Client: My target is the SrfA protein from Gammaproteobacteria: MAEPQDKYTRRTGRTWADDQATYNRLREEADAARQKLRESGYSGAEYDQLRQAAFDLNRKANQYWEQMLSDLRQED

The starting antibody Fv is: VH: QVQLVQSGAEVKKPGASVKVSCKAFGYTFTVYVIHWVRQAPGQGLEWVGWILLEYDLTRYAQKFQGRVTMTRDTSISTAYMELSRLRSDDTAVYYCARLVSRSQPGDNSWGQGTMVTVSS VL: DIQMTQSPSSVSASVGDRVTIACQASQYIENDLNWYQQRPGKAPQLLIYAASNLQSGVPSRFSGSGSGTDFTLTINSLQPEDFATYYCQQSFDQPLTFGGGTKLEIK

Predicted complex (target, then binder):
């Protein structure tokens, strides 16, 4: 017998597993950008570009996470 | 009126492990993120990691990766943090906490802390 | 990692004084900055979130300001219960990091 679709999936049209996979990818990209910034020593010709990339990717990952938490905790 | 109650103080030898518990009262346990934060005597606060209780999803600070494991038992509304291969600089008060986020500005509760002392 | 630098590390003041505490992030963190009060032997308690929002139940004599890298906590008329240690904390990136603390002592 099929399980009823849970509230998260009903609200978002996606499963938690799919959204978690997306978040994990976004976080991995943000973490990699942060690592490149650390490896630059926070200086040099490419510093501003590396800093902006790390900022943008971290922001994207955090926004995705916050939306997932909001959707998980929202009451209907 | 959220309360987090932690297990009692622990004294351990170097090389041992410790498991600290954090029991939640007065709210739906599974929909929250539980953070763990530690404070060495006379020092500042240091983030260890978090666990999302509904899906057993975790993220750890890099310095603890490989030594810390965060778990939960939803049937008794309890989160756990286990730290292995203890050394003297792991001596600290360990807190569990719900920390405010953009999606949940009302999350703000801390356990009373668990003192873990590592000495020979 | 984002380093959070608090100043001063300690301050002596009298009841009724106005005190300011500074917090600087090592990189741009927008307004993802929280302030906590910690009394000896107690867990930290949230005062301010998102740089300037007063947590429910916190007296209006507390205020926060700033964005980007420079943040300030202000206590406008110190009361006896305000003598504690104060921490800033960024939530912009992991690991979450705290300032070194500012101990507010009675003069």

How does it sit?

Consultant: Every structure and binding outcome here is a computer prediction, not a measurement. Numbering runs sequentially along each chain, and residues marked heavy or light are the antibody's.

The site is largely helical. Heavy CDR2 covers a hydrophobic patch around target Trp16, Trp65 and Leu72, while heavy CDR3 hydrogen-bonds to target Glu66 and Arg73. The light chain rests on target Phe55 and pairs acidic side chains with nearby arginines.

Client: The first trial is heavy R98A+R102Q. Heavy Arg98 lies near the similarly charged target Arg73, and heavy Arg102 rests against target Glu66. Does the pair reduce affinity?

Consultant: No, predicted affinity stays about level, so the start remains the parent, the design each trial builds on. Heavy Ala98 makes no lasting contact and heavy Gln102 only grazes target Glu66. Any relief of repulsion may be offset by heavy Asp107 losing its salt bridge to target Arg73.

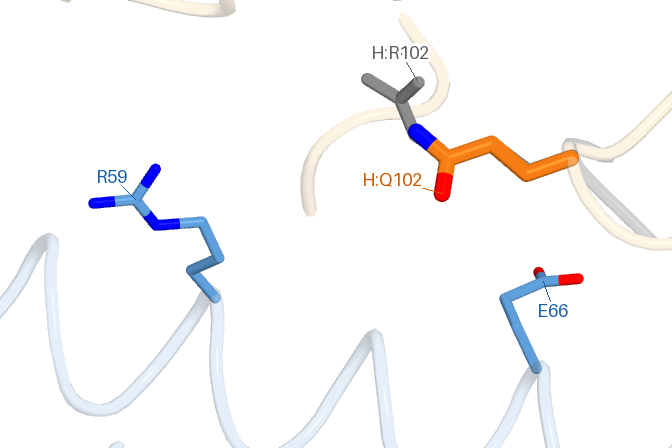
Heavy R102Q near target Arg59 and Glu66, with the old side chain gray, the new one orange and target residues blue. These views use one predicted model apiece and draw its polar contacts as dashes; some don't hold up in repeat predictions, and the text doesn't count them.

Client: In heavy Y55N+R59N, the tyrosine touches target Trp16 and Leu72, and the arginine bridges to target Asp31 beside Arg27 and Arg34. Does this variant bind more tightly than the parent?

Consultant: No, predicted binding is weaker, with no reliable placement on the target. Losing aromatic cover over the hydrophobic patch may matter, but either substitution could be responsible.

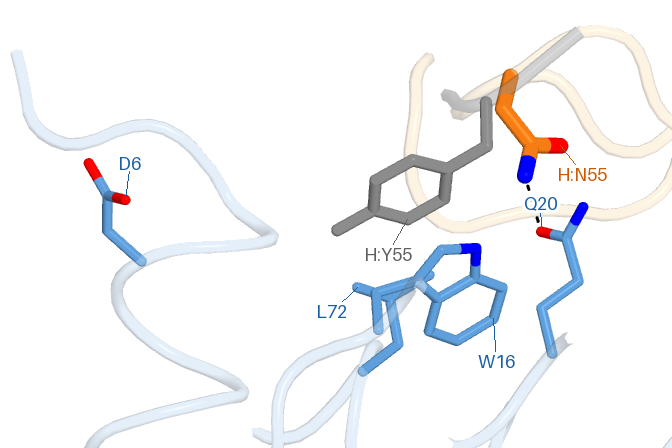
Heavy Y55N with target Trp16, Gln20 and Leu72.

Client: How does heavy Y32F + light D93N alter recognition? Heavy Tyr32 has no stable contact, while light Asp93 forms salt bridges with target Arg27 and Arg34.

Consultant: Predicted recognition worsens, and the pose is uncertain. Asparagine may give up those bridges without supplying anything in return, though its effect is not isolated.

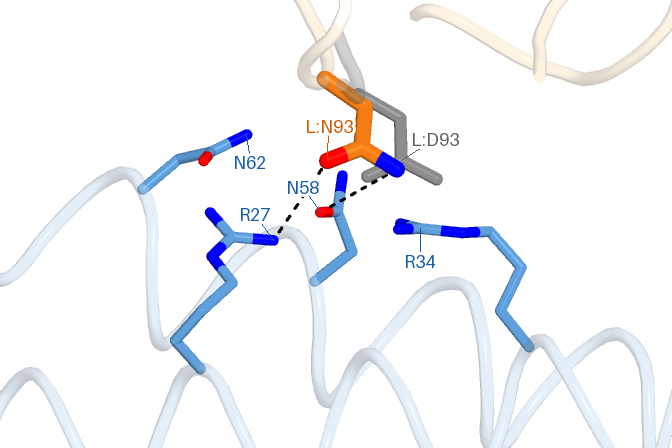
Light D93N with target Arg27, Arg34 and Asn58.

Client: Heavy R102Q + light D93K replaces the arginine against target Glu66 and that same bridging aspartate. What happens to the interaction?

Consultant: The modelled interaction is diminished, and no dependable pose emerges. Lysine beside two target arginines plausibly causes repulsion, although the heavy substitution may contribute.

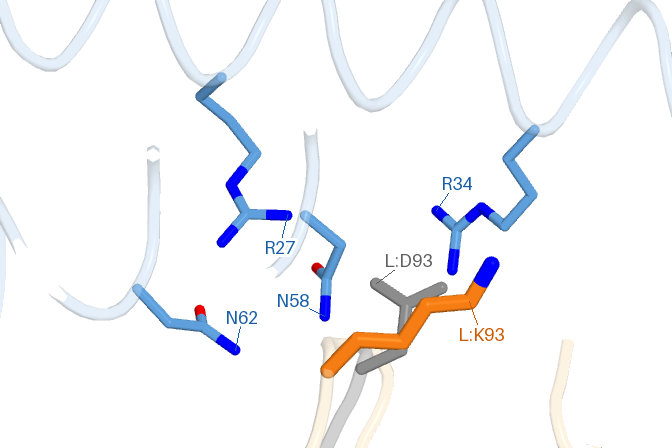
Light D93K, overlaid on the parent's pose, with target Arg27, Arg34 and Asn58.

Client: Does heavy Y32H + light Y28L help, hurt or do neither? Heavy Tyr32 lacks a steady partner, and light Tyr28 lies against target Phe55.

Consultant: It helps greatly in the prediction and becomes the parent. Heavy His32 packs against target Arg73 and hydrogen-bonds to it, while light Leu28 keeps the contact with target Phe55. Neutral histidine can accept a hydrogen bond from arginine, and leucine may fit the phenyl ring better, but the credit cannot be divided.

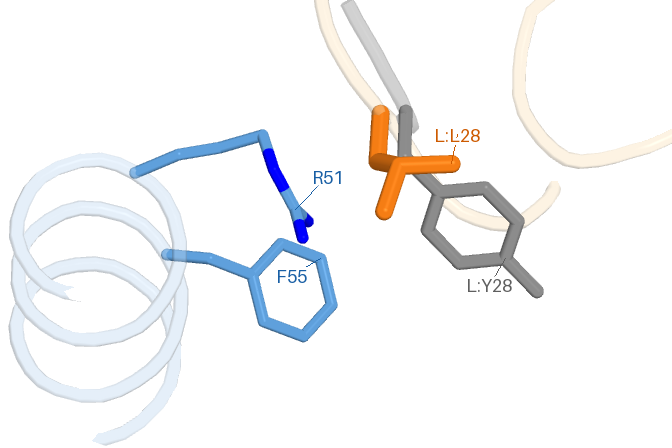
Light Y28L with target Arg51 and Phe55.

Client: Heavy R59F + light D93Q removes the arginine bridging to target Asp31 and the aspartate bridging to target Arg27 and Arg34. Does that reduce affinity?

Consultant: Yes, predicted affinity falls sharply. Heavy Phe59 finds no steady partner, and light Gln93 hydrogen-bonds to target Asn58. Elsewhere, some heavy-chain hydrogen bonds to target Glu66 and Arg73 disappear, suggesting a disturbance that spreads beyond the lost salt bridges.

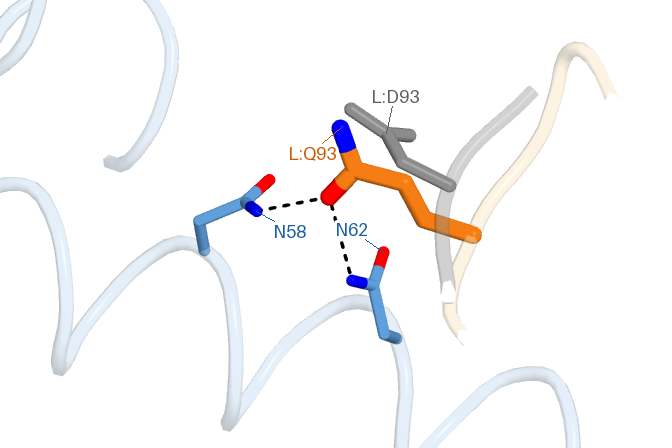
Light D93Q with target Asn58 and Asn62, the parent overlaid on the variant's pose.

Client: Heavy Ser103 hydrogen-bonds to both the side chain and backbone of target Glu66. Does heavy S103F bind more tightly than the parent?

Consultant: No, computed binding is far weaker, without a trustworthy pose. Phenylalanine has no hydroxyl and is probably too bulky for a position so close to the helix.

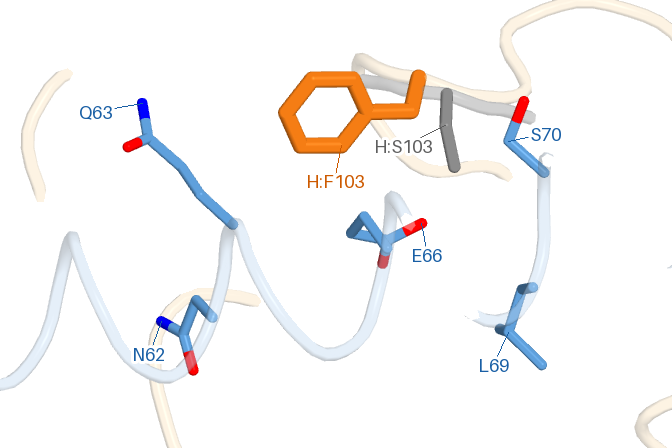
Heavy S103F with target Glu66, Leu69 and Ser70.

Client: How does heavy Y55F alter recognition? The tyrosine sits on target Trp16 and Leu72.

Consultant: Recognition is predicted to worsen. The new ring keeps both contacts and adds target Gln5, but heavy His32 loses target Arg73, which now bonds to the backbone of heavy Val31. Removing the hydroxyl may shift how the loops sit; the local contacts alone don't explain the decline.

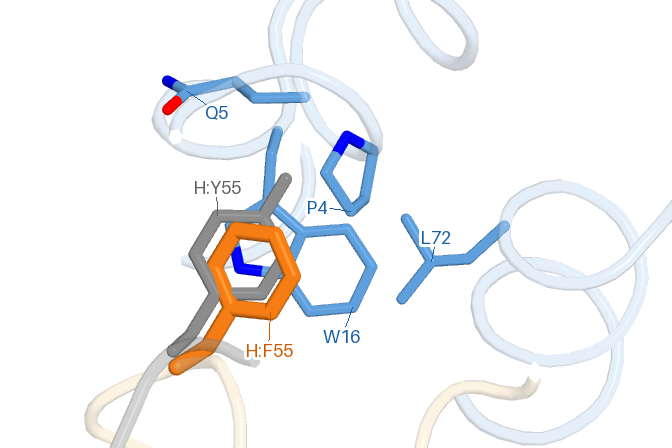
Heavy Y55F with target Gln5, Trp16 and Leu72.

Client: Heavy L52V shortens a leucine nestled among target Trp16, Leu69 and Leu72. How does the interaction change?

Consultant: It is greatly diminished in the prediction, and the antibody has no convincing placement. Valine is also hydrophobic, so reach and shape probably matter here.

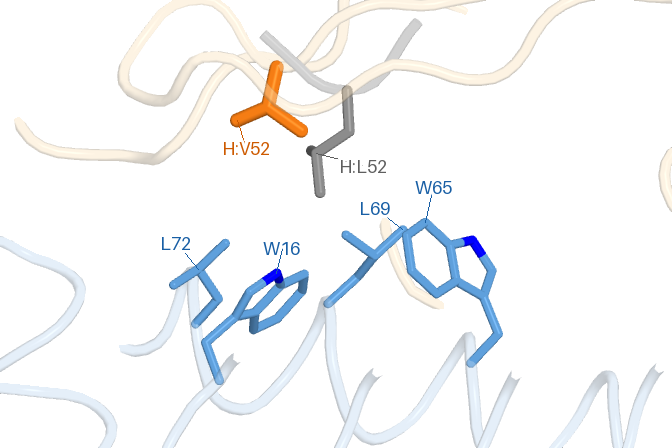
Heavy L52V with target Trp16, Trp65, Leu69 and Leu72.

Client: How do you rate heavy L52W + light L28M? It enlarges that same leucine and replaces the one on target Phe55.

Consultant: It hurts predicted binding badly, leaving the pose unresolved. Tryptophan may overfill a space that valine underfills, though methionine could share the blame.

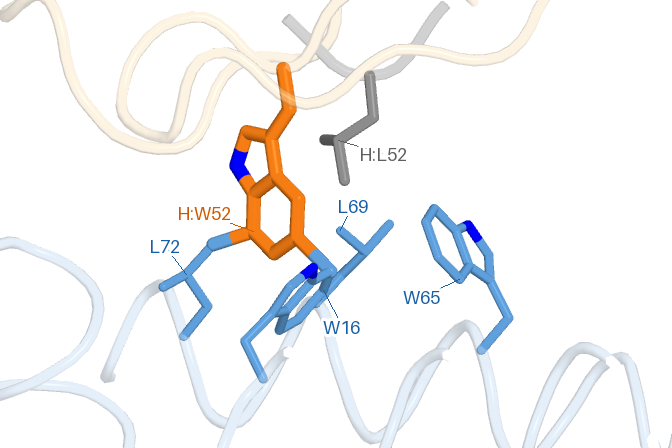
Heavy L52W with target Trp16, Trp65, Leu69 and Leu72.

Client: Heavy W50I+S103T changes the tryptophan against target Trp65 and the serine bonded to target Glu66. Does it reduce affinity?

Consultant: Yes, expected affinity drops steeply, and the new contacts cannot be trusted. Isoleucine loses a broad aromatic face, and threonine's extra methyl may crowd the helix despite the retained hydroxyl. Either could account for it.

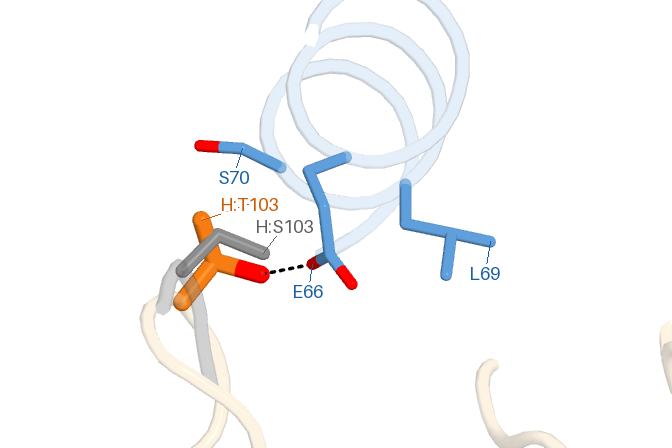
Heavy S103T with target Glu66, Leu69 and Ser70.

Client: Light D93Y replaces the aspartate that bridges to target Arg27 and Arg34 and touches Asn58. Does it bind more tightly than the parent?

Consultant: Yes, it is predicted to bind more tightly and becomes the parent. Light Tyr93 lies against target Arg34 and Asn58. Light Gln27 gains contacts with target Tyr42 and Arg51, and light Gln94 a backbone hydrogen bond to target Arg34. Aromatic packing apparently more than repays the lost salt bridges, which asparagine, lysine and glutamine may be unable to do.

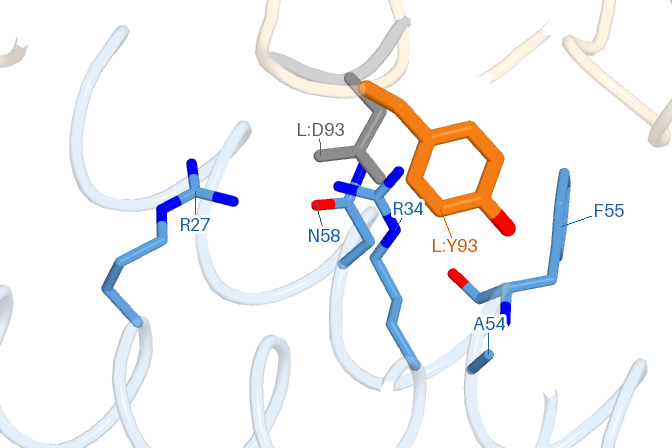
Light D93Y with target Arg27, Arg34 and Asn58.

Client: How does heavy S103N + light F92Q alter recognition? The serine bonds to target Glu66. The phenylalanine touches target Phe55, Asn58 and Arg59, with backbone hydrogen bonds to Asn58 and Asn62.

Consultant: Modelled recognition becomes far worse, with no settled pose. Asparagine may be too large for the serine's place, and glutamine may be a poor substitute for the ring's packing. The two effects cannot be separated.

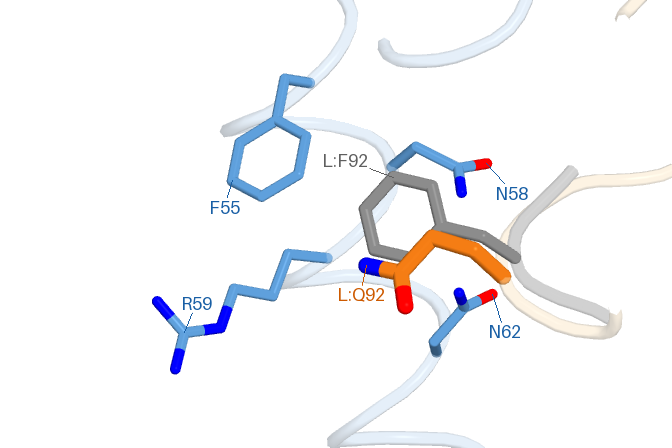
Light F92Q, overlaid on the parent's pose, with target Phe55, Asn58, Arg59 and Asn62.

Client: What does heavy T30Q+V31D do to the interaction? Heavy Thr30 just brushes target Arg73, and heavy Val31 packs against it.

Consultant: The predicted interaction is essentially unaltered, so the parent stays. Heavy Gln30 has no persistent contact, while heavy Asp31 touches target Leu72 and Arg73 and makes a backbone hydrogen bond to the latter. Such a bond needs no particular side chain, which may explain the tolerance.

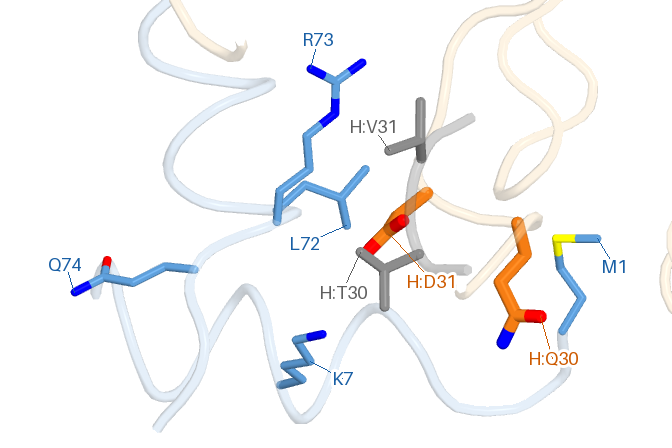
Heavy T30Q+V31D with target Lys7, Leu72 and Arg73.

Client: Is heavy V31Y + light Q94L helpful, harmful or neutral? The valine touches target Arg73, and the glutamine has a backbone hydrogen bond to target Arg34.

Consultant: About neutral by prediction, and it is not kept. Heavy Tyr31 reaches target Pro4 and Leu72 and bonds through its backbone to Arg73. Light Leu94 preserves the bond to target Arg34, again suggesting that backbone matters more than side chain.

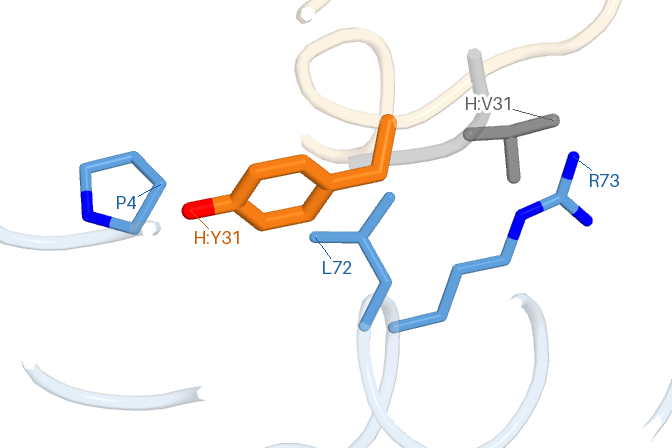
Heavy V31Y with target Pro4, Leu72 and Arg73.

Client: Does heavy L53A + light E30D reduce affinity? Heavy Leu53 has no regular contact, while light Glu30 touches target Phe55 and bridges to target Arg59.

Consultant: No, it raises predicted affinity and becomes the parent. Light Asp30 keeps both contacts, and heavy Ala53 still has none. Heavy Ser103 gains contact with target Ser70 and a hydrogen bond to Arg73, but loses its bond to the target Glu66 backbone. Target Arg73 parts from both heavy Arg98 and heavy Asp107. A small repositioning may be responsible, as the substituted residues' own contacts offer no explanation.

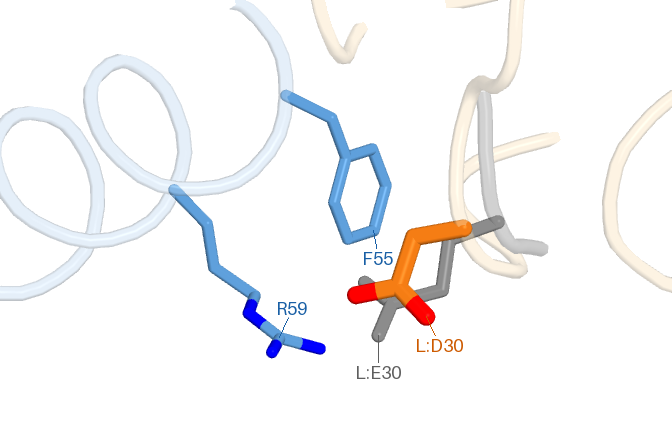
Light E30D with target Phe55 and Arg59.

Client: In heavy L52T + light Y93I, the leucine touches target Trp16, Trp65, Leu69 and Leu72, and the tyrosine meets target Arg34 and Asn58. Is binding tighter than the parent's?

Consultant: No, predicted binding is much weaker, and no clear pose forms. Threonine is short and polar for a hydrophobic patch, and isoleucine offers arginine no flat ring. Both are plausible costs.

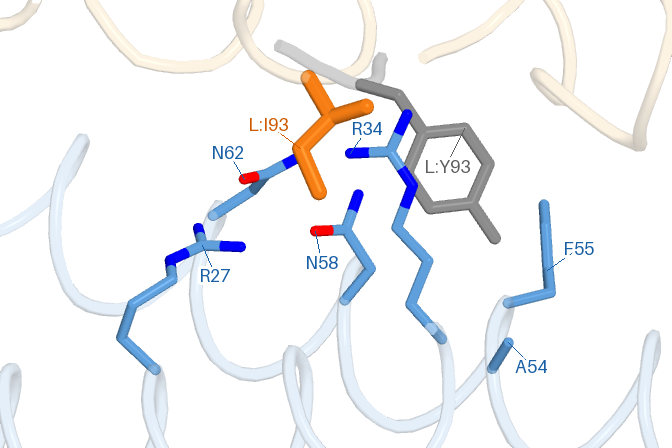
Light Y93I, overlaid on the parent's pose, with target Arg34, Phe55 and Asn58.

Client: How does heavy V31D + light D30S alter recognition? The valine contacts target Leu72 and Arg73, and light Asp30 touches target Phe55 and bridges to target Arg59.

Consultant: Computed recognition is about unchanged, and the parent stands. Light Ser30 keeps target Phe55 but loses the salt bridge, while heavy Asp31 gains one with target Lys7. These may cancel, or both may matter little.

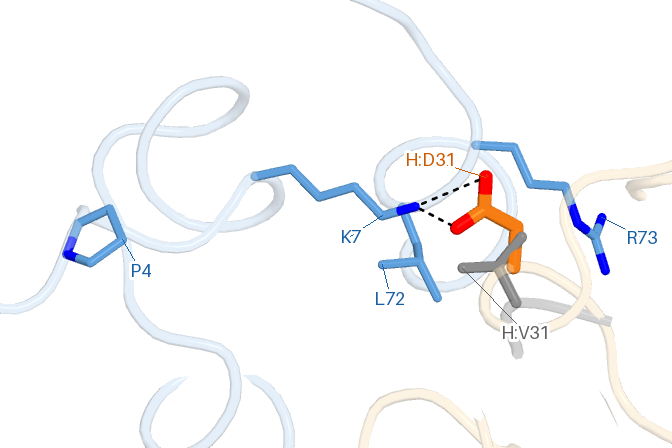
Heavy V31D with target Lys7, Leu72 and Arg73.

Client: Which design is best overall?

Consultant: The one carrying heavy Y32H+L53A and light Y28L+E30D+D93Y. It is predicted to bind far better than the start, with a confidently modelled interface. Its sequence is: VH: QVQLVQSGAEVKKPGASVKVSCKAFGYTFTVHVIHWVRQAPGQGLEWVGWILAEYDLTRYAQKFQGRVTMTRDTSISTAYMELSRLRSDDTAVYYCARLVSRSQPGDNSWGQGTMVTVSS VL: DIQMTQSPSSVSASVGDRVTIACQASQLIDNDLNWYQQRPGKAPQLLIYAASNLQSGVPSRFSGSGSGTDFTLTINSLQPEDFATYYCQQSFYQPLTFGGGTKLEIK

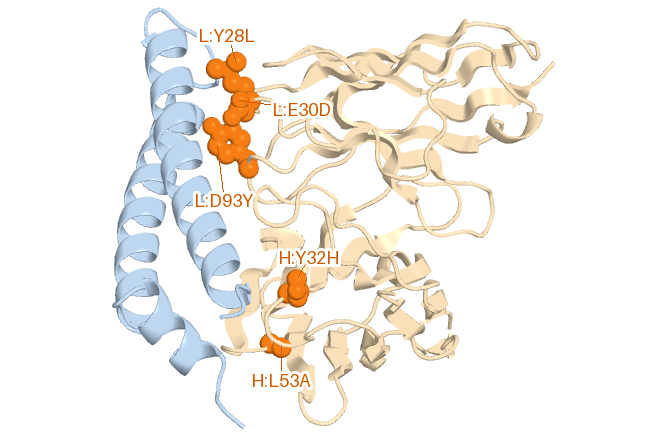
The final complex, with the target pale blue, the binder pale orange and side chains that differ from the start as orange spheres.

Client: What does this target want from a binder?

Consultant: The predictions favor leucine at heavy 52, fitted among target Trp16, Trp65, Leu69 and Leu72, with tyrosine over phenylalanine at heavy 55. They favor a small, hydrogen-bonding serine at heavy 103 against target Glu66, and tyrosine at light 93 against target Arg34. Single substitutions support each of these.

On paired evidence only, they favor heavy His32 at target Arg73, heavy Trp50 at target Trp65, and light Leu28, Asp30 and Phe92 around target Phe55. Heavy 30 and 31 and light 94 appear tolerant.

They argue against resizing heavy Leu52, enlarging heavy Ser103, stripping the rings from heavy 50, heavy 55 or light 92, or giving up the negative charge at light 93 without aromatic packing in return.